Student: How does a binder grip a surface that is both charged and greasy? This site, on a DinB-like domain-containing protein from the Terrabacteria group, sets a cluster of arginines beside aromatic and aliphatic side chains, bordered by loops.

The target reads: MTVQEFQARRVERIAAALAHFVRTTPADKLGWRPRLVGEGRSVLEQAAECVLVNRALAAILRGEETGHPLAGRSGPLLEFQSAEDACAQLESSAAEVAAAILALDDGAMERAFPHWRGPMTGESLLEMPYRNMAYHAGQVNLIQLLLGDSEFHLPPTWL

The starting minibinder reads: MSKKFKNDEEEEDVYIMFEAYFDLIGDEEFKERVDIDDIIDNSDDVDEAFEKFRKLVLELLEEQ

Predicted starting complex, target first:
């Protein structure tokens, strides 16, 4: 298995898990923002961030320059029409960045790509979609717990 | 047949998700009281790890 195949597989696996946690969050609570010590974002806001980051990273891996996907926004990051729309966009954006990862040759692992935090190698960039979505899957899972749902909704793809 | 963590991918998924809880909670003392590695090492599968971790999180949050 190449590093591209490994990372692309992980990206799609974690996107399916995150989509599952979105689906198992009550529809009337998808916009609920936790108010703990730190500032929290809702399930839908976190999903929107993941979609925008996935698209930006896919563009970077294809050789495009992008600014920070969240920079300069004064309103909602991305509005979804439903939980199903959010899940569809999560999965399609994950497929887009996974395809960009798979299209890289081995020389790209050492090549510098533009990134909003400064140039990064392909090797460094390949981990970012997976790690970002796994992070947000954890926060969505915590939101479910704070809403009173004590069940861990095991993603079907983890069976 | 008992389920165990099938590979390093499952352990990494669980680890990152557990760490993400601490960022949302925003309490460094909370992070010091929870040993993620111990929970993962002493769990038979992902379900058990999440059950243990989430129960502990609730108990600590109720102590406020």
């Amino acid at each position: 298995m190449t590093v591209q195949e490994f990372q692309a597989r992980r990206v799609e696996r974690i996107a399916a898990a995150l989509a599952h946690f979105v689906r198992t969050t009550p529809a009337d609570k998808l916009g609920w923002r936790p108010r703990l010590v730190g500032e929290g974002r809702s399930v839908l806001e976190q999903a929107a961030e993941c979609v925008l980051v996935n698209r930006a990273l896919a563009a970077i891996l294809r050789g495009e320059e992008t600014g920070h996907p969240l920079a300069g926004r004064s309103g909602p990051l991305l509005e979804f029409q439903s939980a199903e729309d959010a899940c569809a966009q999560l999965e399609s954006s994950a497929a887009e960045v996974a395809a960009a990862i798979l299209a890289l040759d081995d020389g790209a692992m050492e090549r510098a790509f533009p990134h909003w935090r400064g140039p990064m190698t392909g090797e460094s960039l390949l981990e970012m979609p997976y790690r970002n979505m796994a992070y947000h899957a954890g926060q969505v899972n915590l939101i479910q717990l704070l809403l009173g749902d004590s069940e861990f909704h095991l993603p079907p793809t983890w069976l | 047949m008992s389920k165990k963590f099938k590979n390093d991918e499952e352990e990494e998924d669980v680890y990152i998700m557990f760490e993400a809880y601490f960022d949302l909670i925003g309490d460094e003392e909370f992070k010091e009281r929870v040993d993620i590695d111990d929970i993962i090492d002493n769990s038979d599968d992902v379900d058990e790890a999440f059950e243990k971790f989430r129960k502990l999180v609730l108990e600590l949050l109720e102590e406020q």

Tutor: The binder's first helix offers acids to the arginines and nonpolar side chains to the neighboring surface, while its fourth helix lies against target Leu145 and Phe152. All structures and outcomes here come from computational prediction, not measurement.

Student: Would lysine in place of binder Glu11, with asparagine in place of Arg54, likely compromise its hold?

Tutor: Unlikely; the hold is predicted to tighten. Position 11 has no steady target contact either way. Asn54 still rests on target Leu145 but gives up arginine's hydrogen bonds to the backbone of Asp149 and Glu151, so the contacts don't explain the gain. Both swaps enter the incumbent, the best design so far, from which each new variant is made.

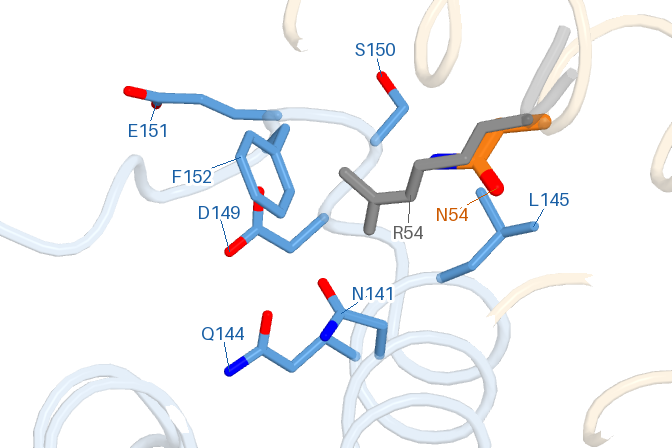
Asparagine (orange) in place of binder Arg54 (gray), with target residues including Leu145, Asp149 and Glu151 in blue. Dashes in these pictures mark polar contacts in a single prediction; the description keeps to bonds found in a majority of the models.

Student: What are proline in place of Phe50 and aspartate in place of Asn54 likely to do to binding?

Tutor: Likely diminish it, so the incumbent stays. Pro50 keeps target Phe152 but loses Asn141, while Asp54 still meets target Leu145. Proline lacks a backbone NH and may disturb the fourth helix, though the added charge could also matter.

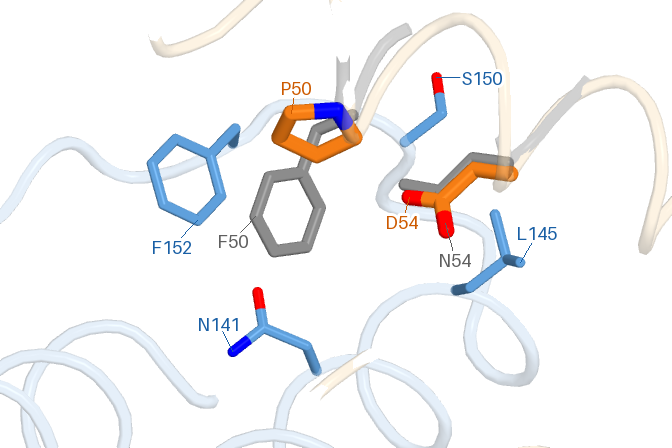
Proline in place of Phe50 and aspartate in place of Asn54, near target Asn141, Leu145 and Phe152.

Student: Does aspartate in place of Glu10, with lysine in place of Met17, make the binder stick better?

Tutor: No, predicted binding is far worse, and the variant cannot be placed reliably on the target. Glu10 only grazes target Trp158, whereas Met17 nestles against target Phe21, Ala137, Gly138 and Trp158. I suspect that nonpolar patch accommodates a charge poorly.

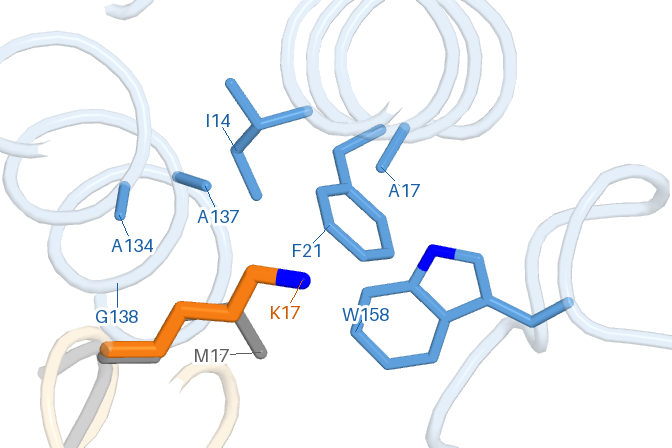
Lysine in place of Met17, laid onto the incumbent's pose near target Phe21, Ala137 and Gly138.

Student: Claim: the variant with glycine in place of Ala20 and methionine in place of Leu24 beats the incumbent. Agree or disagree?

Tutor: Agree, it is predicted to bind better and becomes the incumbent. On the first helix, Met24 keeps leucine's contacts with target Pro34 and Leu142 and adds Leu36, Glu39, Gln139 and Ile143. Its backbone also hydrogen-bonds to that of target Gly38 and Glu39. Gly20 loses packing against target Tyr135 and Gly138 but keeps a backbone hydrogen bond to Gln139. Flexible methionine may suit the target's loop, or glycine may let the helix settle closer; neither swap is tested alone.

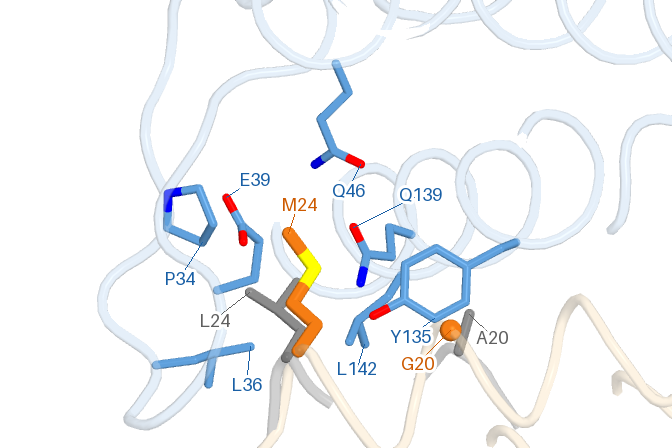
Glycine in place of Ala20 and methionine in place of Leu24, near target Pro34, Leu36, Glu39 and Gln139.

Student: Would ordering tryptophan in place of Tyr21, with leucine in place of Met24, give me a better binder?

Tutor: No, a far worse one, as modelled. Trp21 keeps tyrosine's partners, target Gly138, Asn141 and Leu142, adds hydrogen bonds and reaches Leu145. Leu24 loses target Leu36, Ile143 and the backbone bonds to the loop. The bulky indole might shift the helix unfavorably despite its extra contacts.

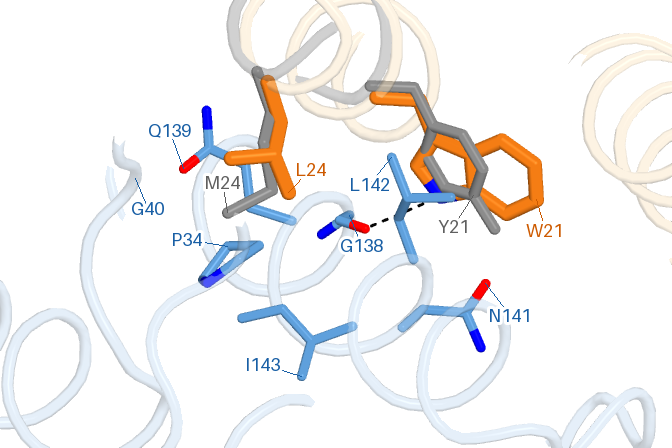
Tryptophan in place of Tyr21 and leucine in place of Met24, near target Pro34, Gly138, Asn141 and Leu142.

Student: True or false: phenylalanine in place of Lys3, with arginine in place of Met24, strengthens binding.

Tutor: False; computed binding gets much weaker. Phe3, in a binder loop, gains a contact with target Leu154. Arg24 retains only target Gln139 and Leu142, losing the loop around Pro34. A charge among those largely nonpolar neighbors is the likelier cause.

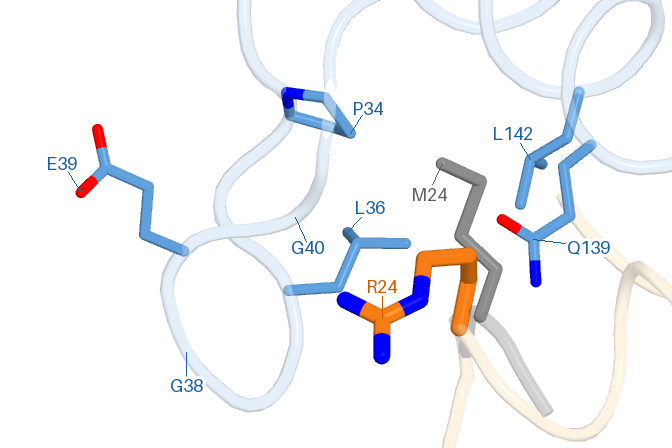
Arginine in place of Met24, near target Pro34, Leu36, Gln139 and Leu142.

Student: Would leucine in place of Asp13 and tryptophan in place of Leu58 likely compromise the hold?

Tutor: Yes, it is expected to loosen. Asp13 forms a salt bridge with target Arg13 and hydrogen-bonds to Tyr130. Leucine's side chain can do neither, and lies against target Ala134, Leu154 and Trp158. Trp58 keeps target Leu145 and adds Leu146. Plausibly, the extra packing cannot repay the lost polar bonds.

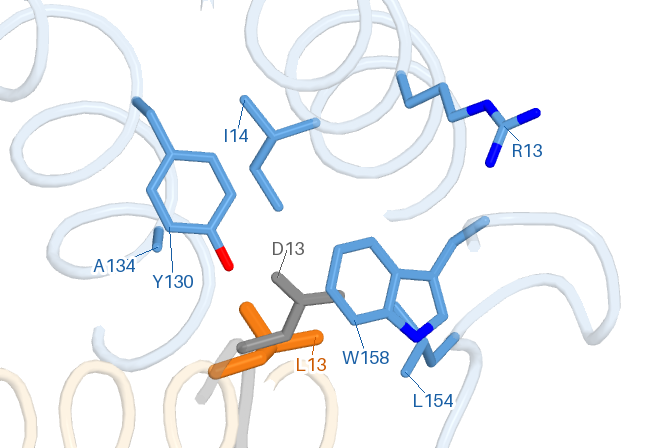
Leucine in place of binder Asp13, near target Arg13, Tyr130 and Trp158.

Student: What are leucine in place of Met24 and alanine in place of Val46 likely to do?

Tutor: Likely nothing to predicted binding, so the incumbent stays. Ala46 keeps valine's partners, target Phe152 and Trp158. Leu24 again loses the backbone bonds to the target's loop, which suggests they are dispensable. That casts suspicion on Trp21 in the earlier pairing, and cautions against crediting methionine alone for its gain alongside Gly20.

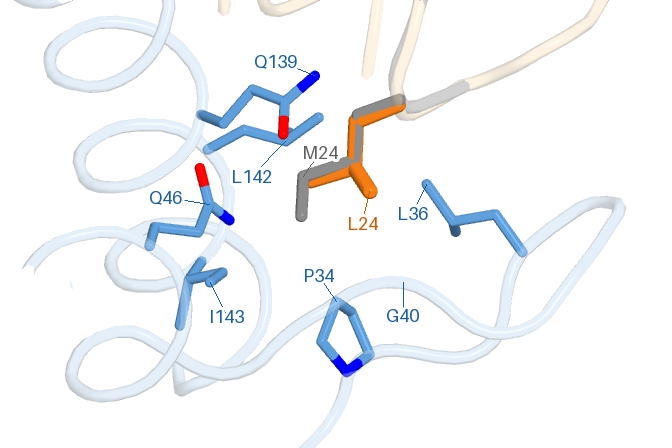
Leucine in place of Met24, near target Pro34, Gln139 and Leu142.

Student: Does arginine in place of Lys4, with phenylalanine in place of Leu60, make the binder stick better?

Tutor: No, predicted binding stays roughly where it is, and neither swap is kept. Position 4, in a loop, and position 60, on the fourth helix, have no steady target contact before or after.

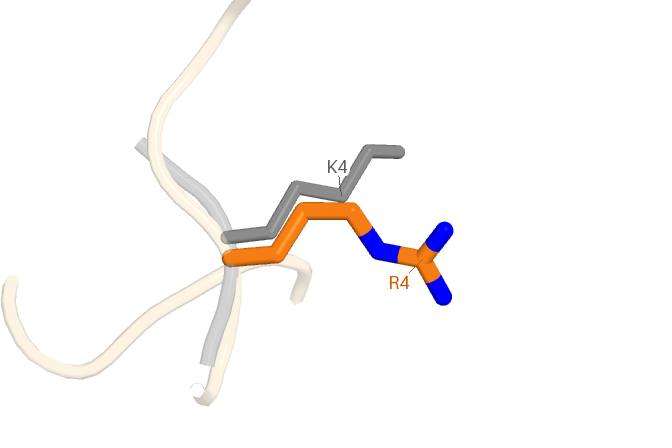
Arginine in place of Lys4, with no target residue close enough to draw.

Student: Claim: threonine in place of Ile25, with valine in place of Phe50, improves on the incumbent. Agree or disagree?

Tutor: Disagree; it is modelled to bind worse. Ile25 leans on target Leu142, whereas threonine only brushes target Val37 and Gly38. Val50, like proline, keeps target Phe152 but loses Asn141. Both smaller side chains surrender packing, so either could be responsible.

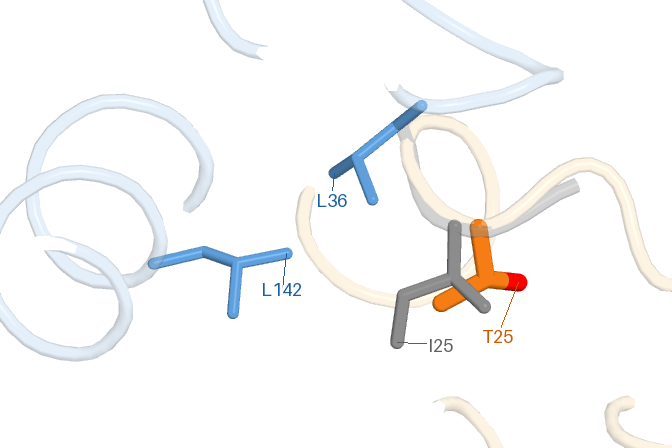
Threonine in place of Ile25, near target Leu36 and Leu142.

Student: Would ordering tryptophan in place of Tyr21, with isoleucine in place of Met24, give me a better binder?

Tutor: No, the prediction is a far worse binder. Ile24 touches target Pro34, Gln139 and Leu142, just as the tolerated leucine does. Trp21 again reaches target Leu145 and bonds to the Gly138 backbone, but loses Asn141. Tryptophan is the common suspect, although isoleucine's branching may contribute.

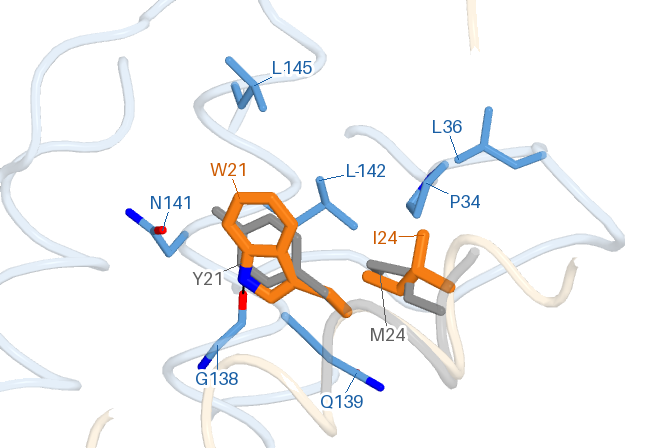
Tryptophan in place of Tyr21 and isoleucine in place of Met24, near target Pro34, Gly138, Leu142 and Leu145.

Student: True or false: tyrosine in place of Lys6, with glutamine in place of Glu10, strengthens binding.

Tutor: False; predicted binding is essentially unchanged, and the incumbent stands. Tyr6 loses lysine's hydrogen bond to the backbone of target Trp158 and its contact with Leu159, while Gln10 settles against that same tryptophan. These changes may cancel, or simply matter little.

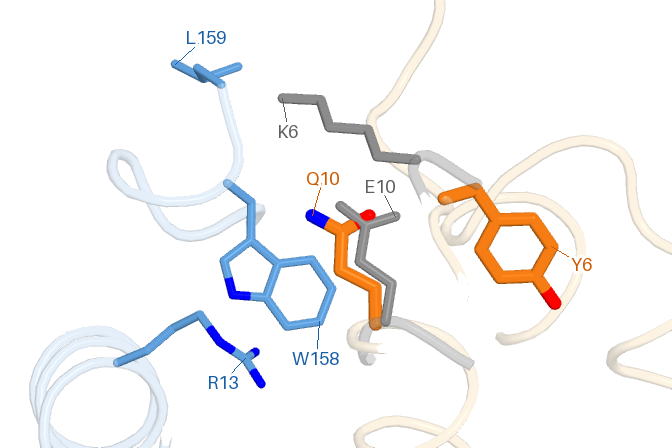
Tyrosine in place of Lys6 and glutamine in place of Glu10, near target Arg13, Trp158 and Leu159.

Student: Would serine in place of Met17 and valine in place of Ile25 likely compromise the hold?

Tutor: Yes, severely, according to the prediction. Ser17 hydrogen-bonds to the backbone of target Ala134 but vacates Phe21, Ala137 and Gly138. Val25 only skims target Leu142 and the nearby loop. Together with the lysine variant, this suggests position 17 needs nonpolar bulk, though neither variant isolates it.

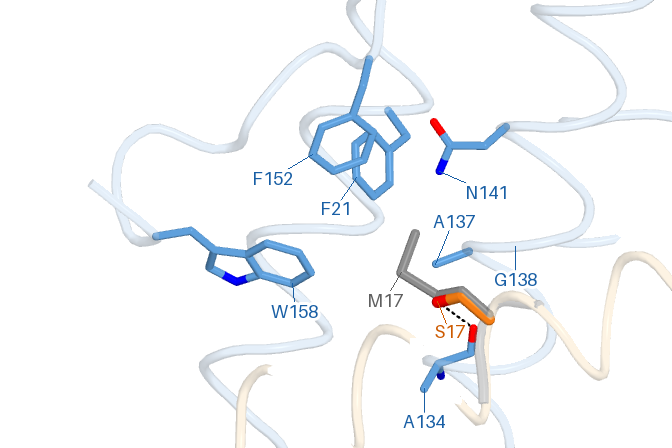
Serine in place of Met17, near target Phe21, Ala134, Ala137 and Gly138.

Student: What are lysine in place of Glu9 and glutamine in place of Glu10 likely to do?

Tutor: Likely nothing; computed binding is about level, so neither is kept. Lys9 stays against target Phe6 but loses the salt bridge to Arg9, while Gln10 packs against target Trp158 and bonds to its backbone. That bridge seems either minor or replaceable.

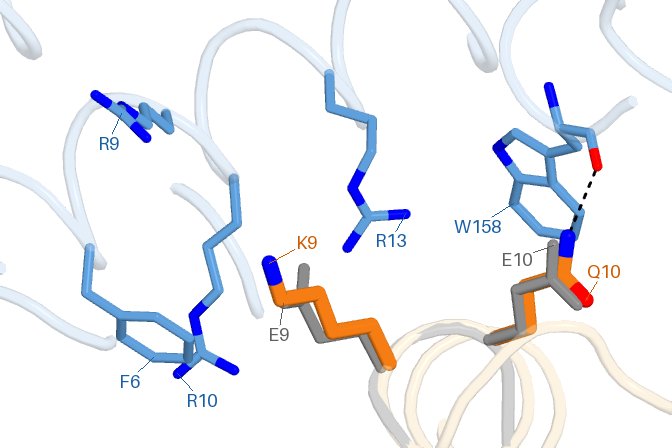
Lysine in place of binder Glu9 and glutamine in place of Glu10, near target Phe6, Arg9 and Trp158.

Student: Does tyrosine in place of Met24, with threonine in place of Ile25, make the binder stick better?

Tutor: No, modelled binding is much worse. Tyr24 keeps most of methionine's partners and bonds to the backbone of target Arg41, but loses the bonds to Gly38 and Glu39. Thr25 again lets go of target Leu142. A rigid ring may fit poorly here, compounding that lost packing.

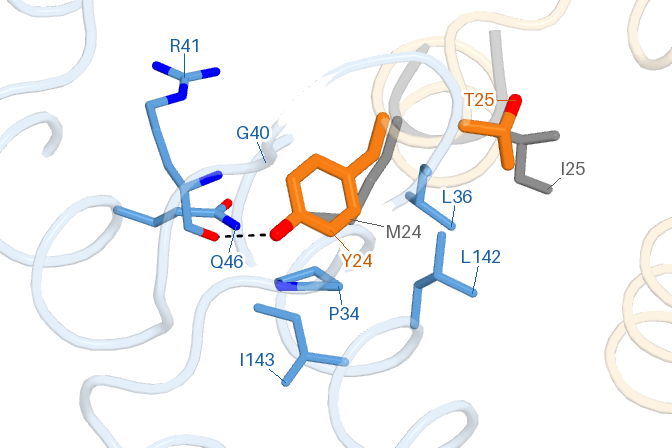
Tyrosine in place of Met24 and threonine in place of Ile25, near target Pro34, Leu36, Arg41 and Leu142.

Student: Claim: valine in place of Tyr21, with tryptophan in place of Phe50, beats the incumbent. Agree or disagree?

Tutor: Disagree; it is predicted to be about equal, and the incumbent stays. Val21 keeps target Gly138 and Leu142 but loses Asn141, while Trp50 preserves phenylalanine's contacts with target Asn141 and Phe152. Position 21 apparently needs no ring, at least alongside Trp50.

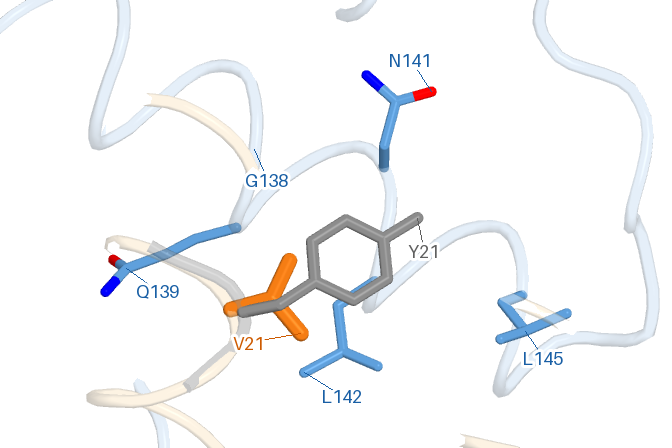
Valine in place of Tyr21, near target Gly138, Asn141 and Leu142.

Student: Which design comes out best overall?

Tutor: The one with lysine in place of Glu11, glycine in place of Ala20, methionine in place of Leu24 and asparagine in place of Arg54. It is predicted to bind better than the start, and its interface is modelled with confidence.

Its sequence is: MSKKFKNDEEKEDVYIMFEGYFDMIGDEEFKERVDIDDIIDNSDDVDEAFEKFNKLVLELLEEQ

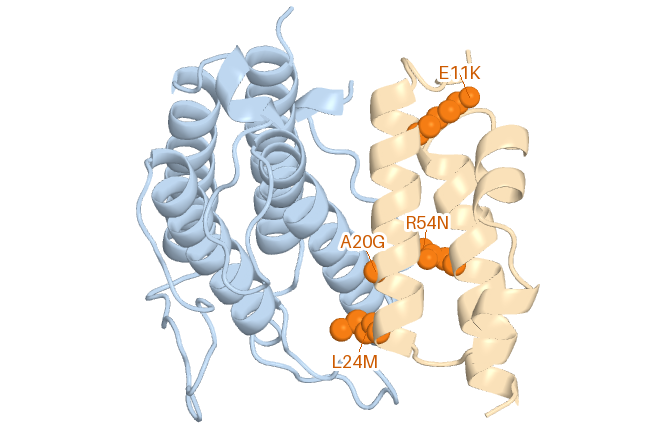
The final complex, with the target pale blue, the binder pale orange and side chains that differ from the start as orange spheres.

Student: So what does this target want from a binder?

Tutor: Because the swaps come in pairs, each preference is an inference. On the binder's first helix, the predictions favor aspartate at 13 for target Arg13 and Tyr130, methionine at 17 for the patch around target Phe21, and isoleucine at 25 for target Leu142. They favor Gly20 together with Met24, with leucine apparently tolerated at 24. Binder Glu12, Ile16 and Asp23 also line the interface but are untested. On the fourth helix, the predictions favor an aromatic at 50 spanning target Asn141 and Phe152.

They disfavor variants with leucine at 13, lysine or serine at 17, tryptophan at 21, arginine or tyrosine at 24, or smaller side chains at 25 and 50. Overall, they favor keeping the polar bonds at 13 and covering the nonpolar surface with side chains that fit, since extra bulk and extra contacts alone do not reliably help.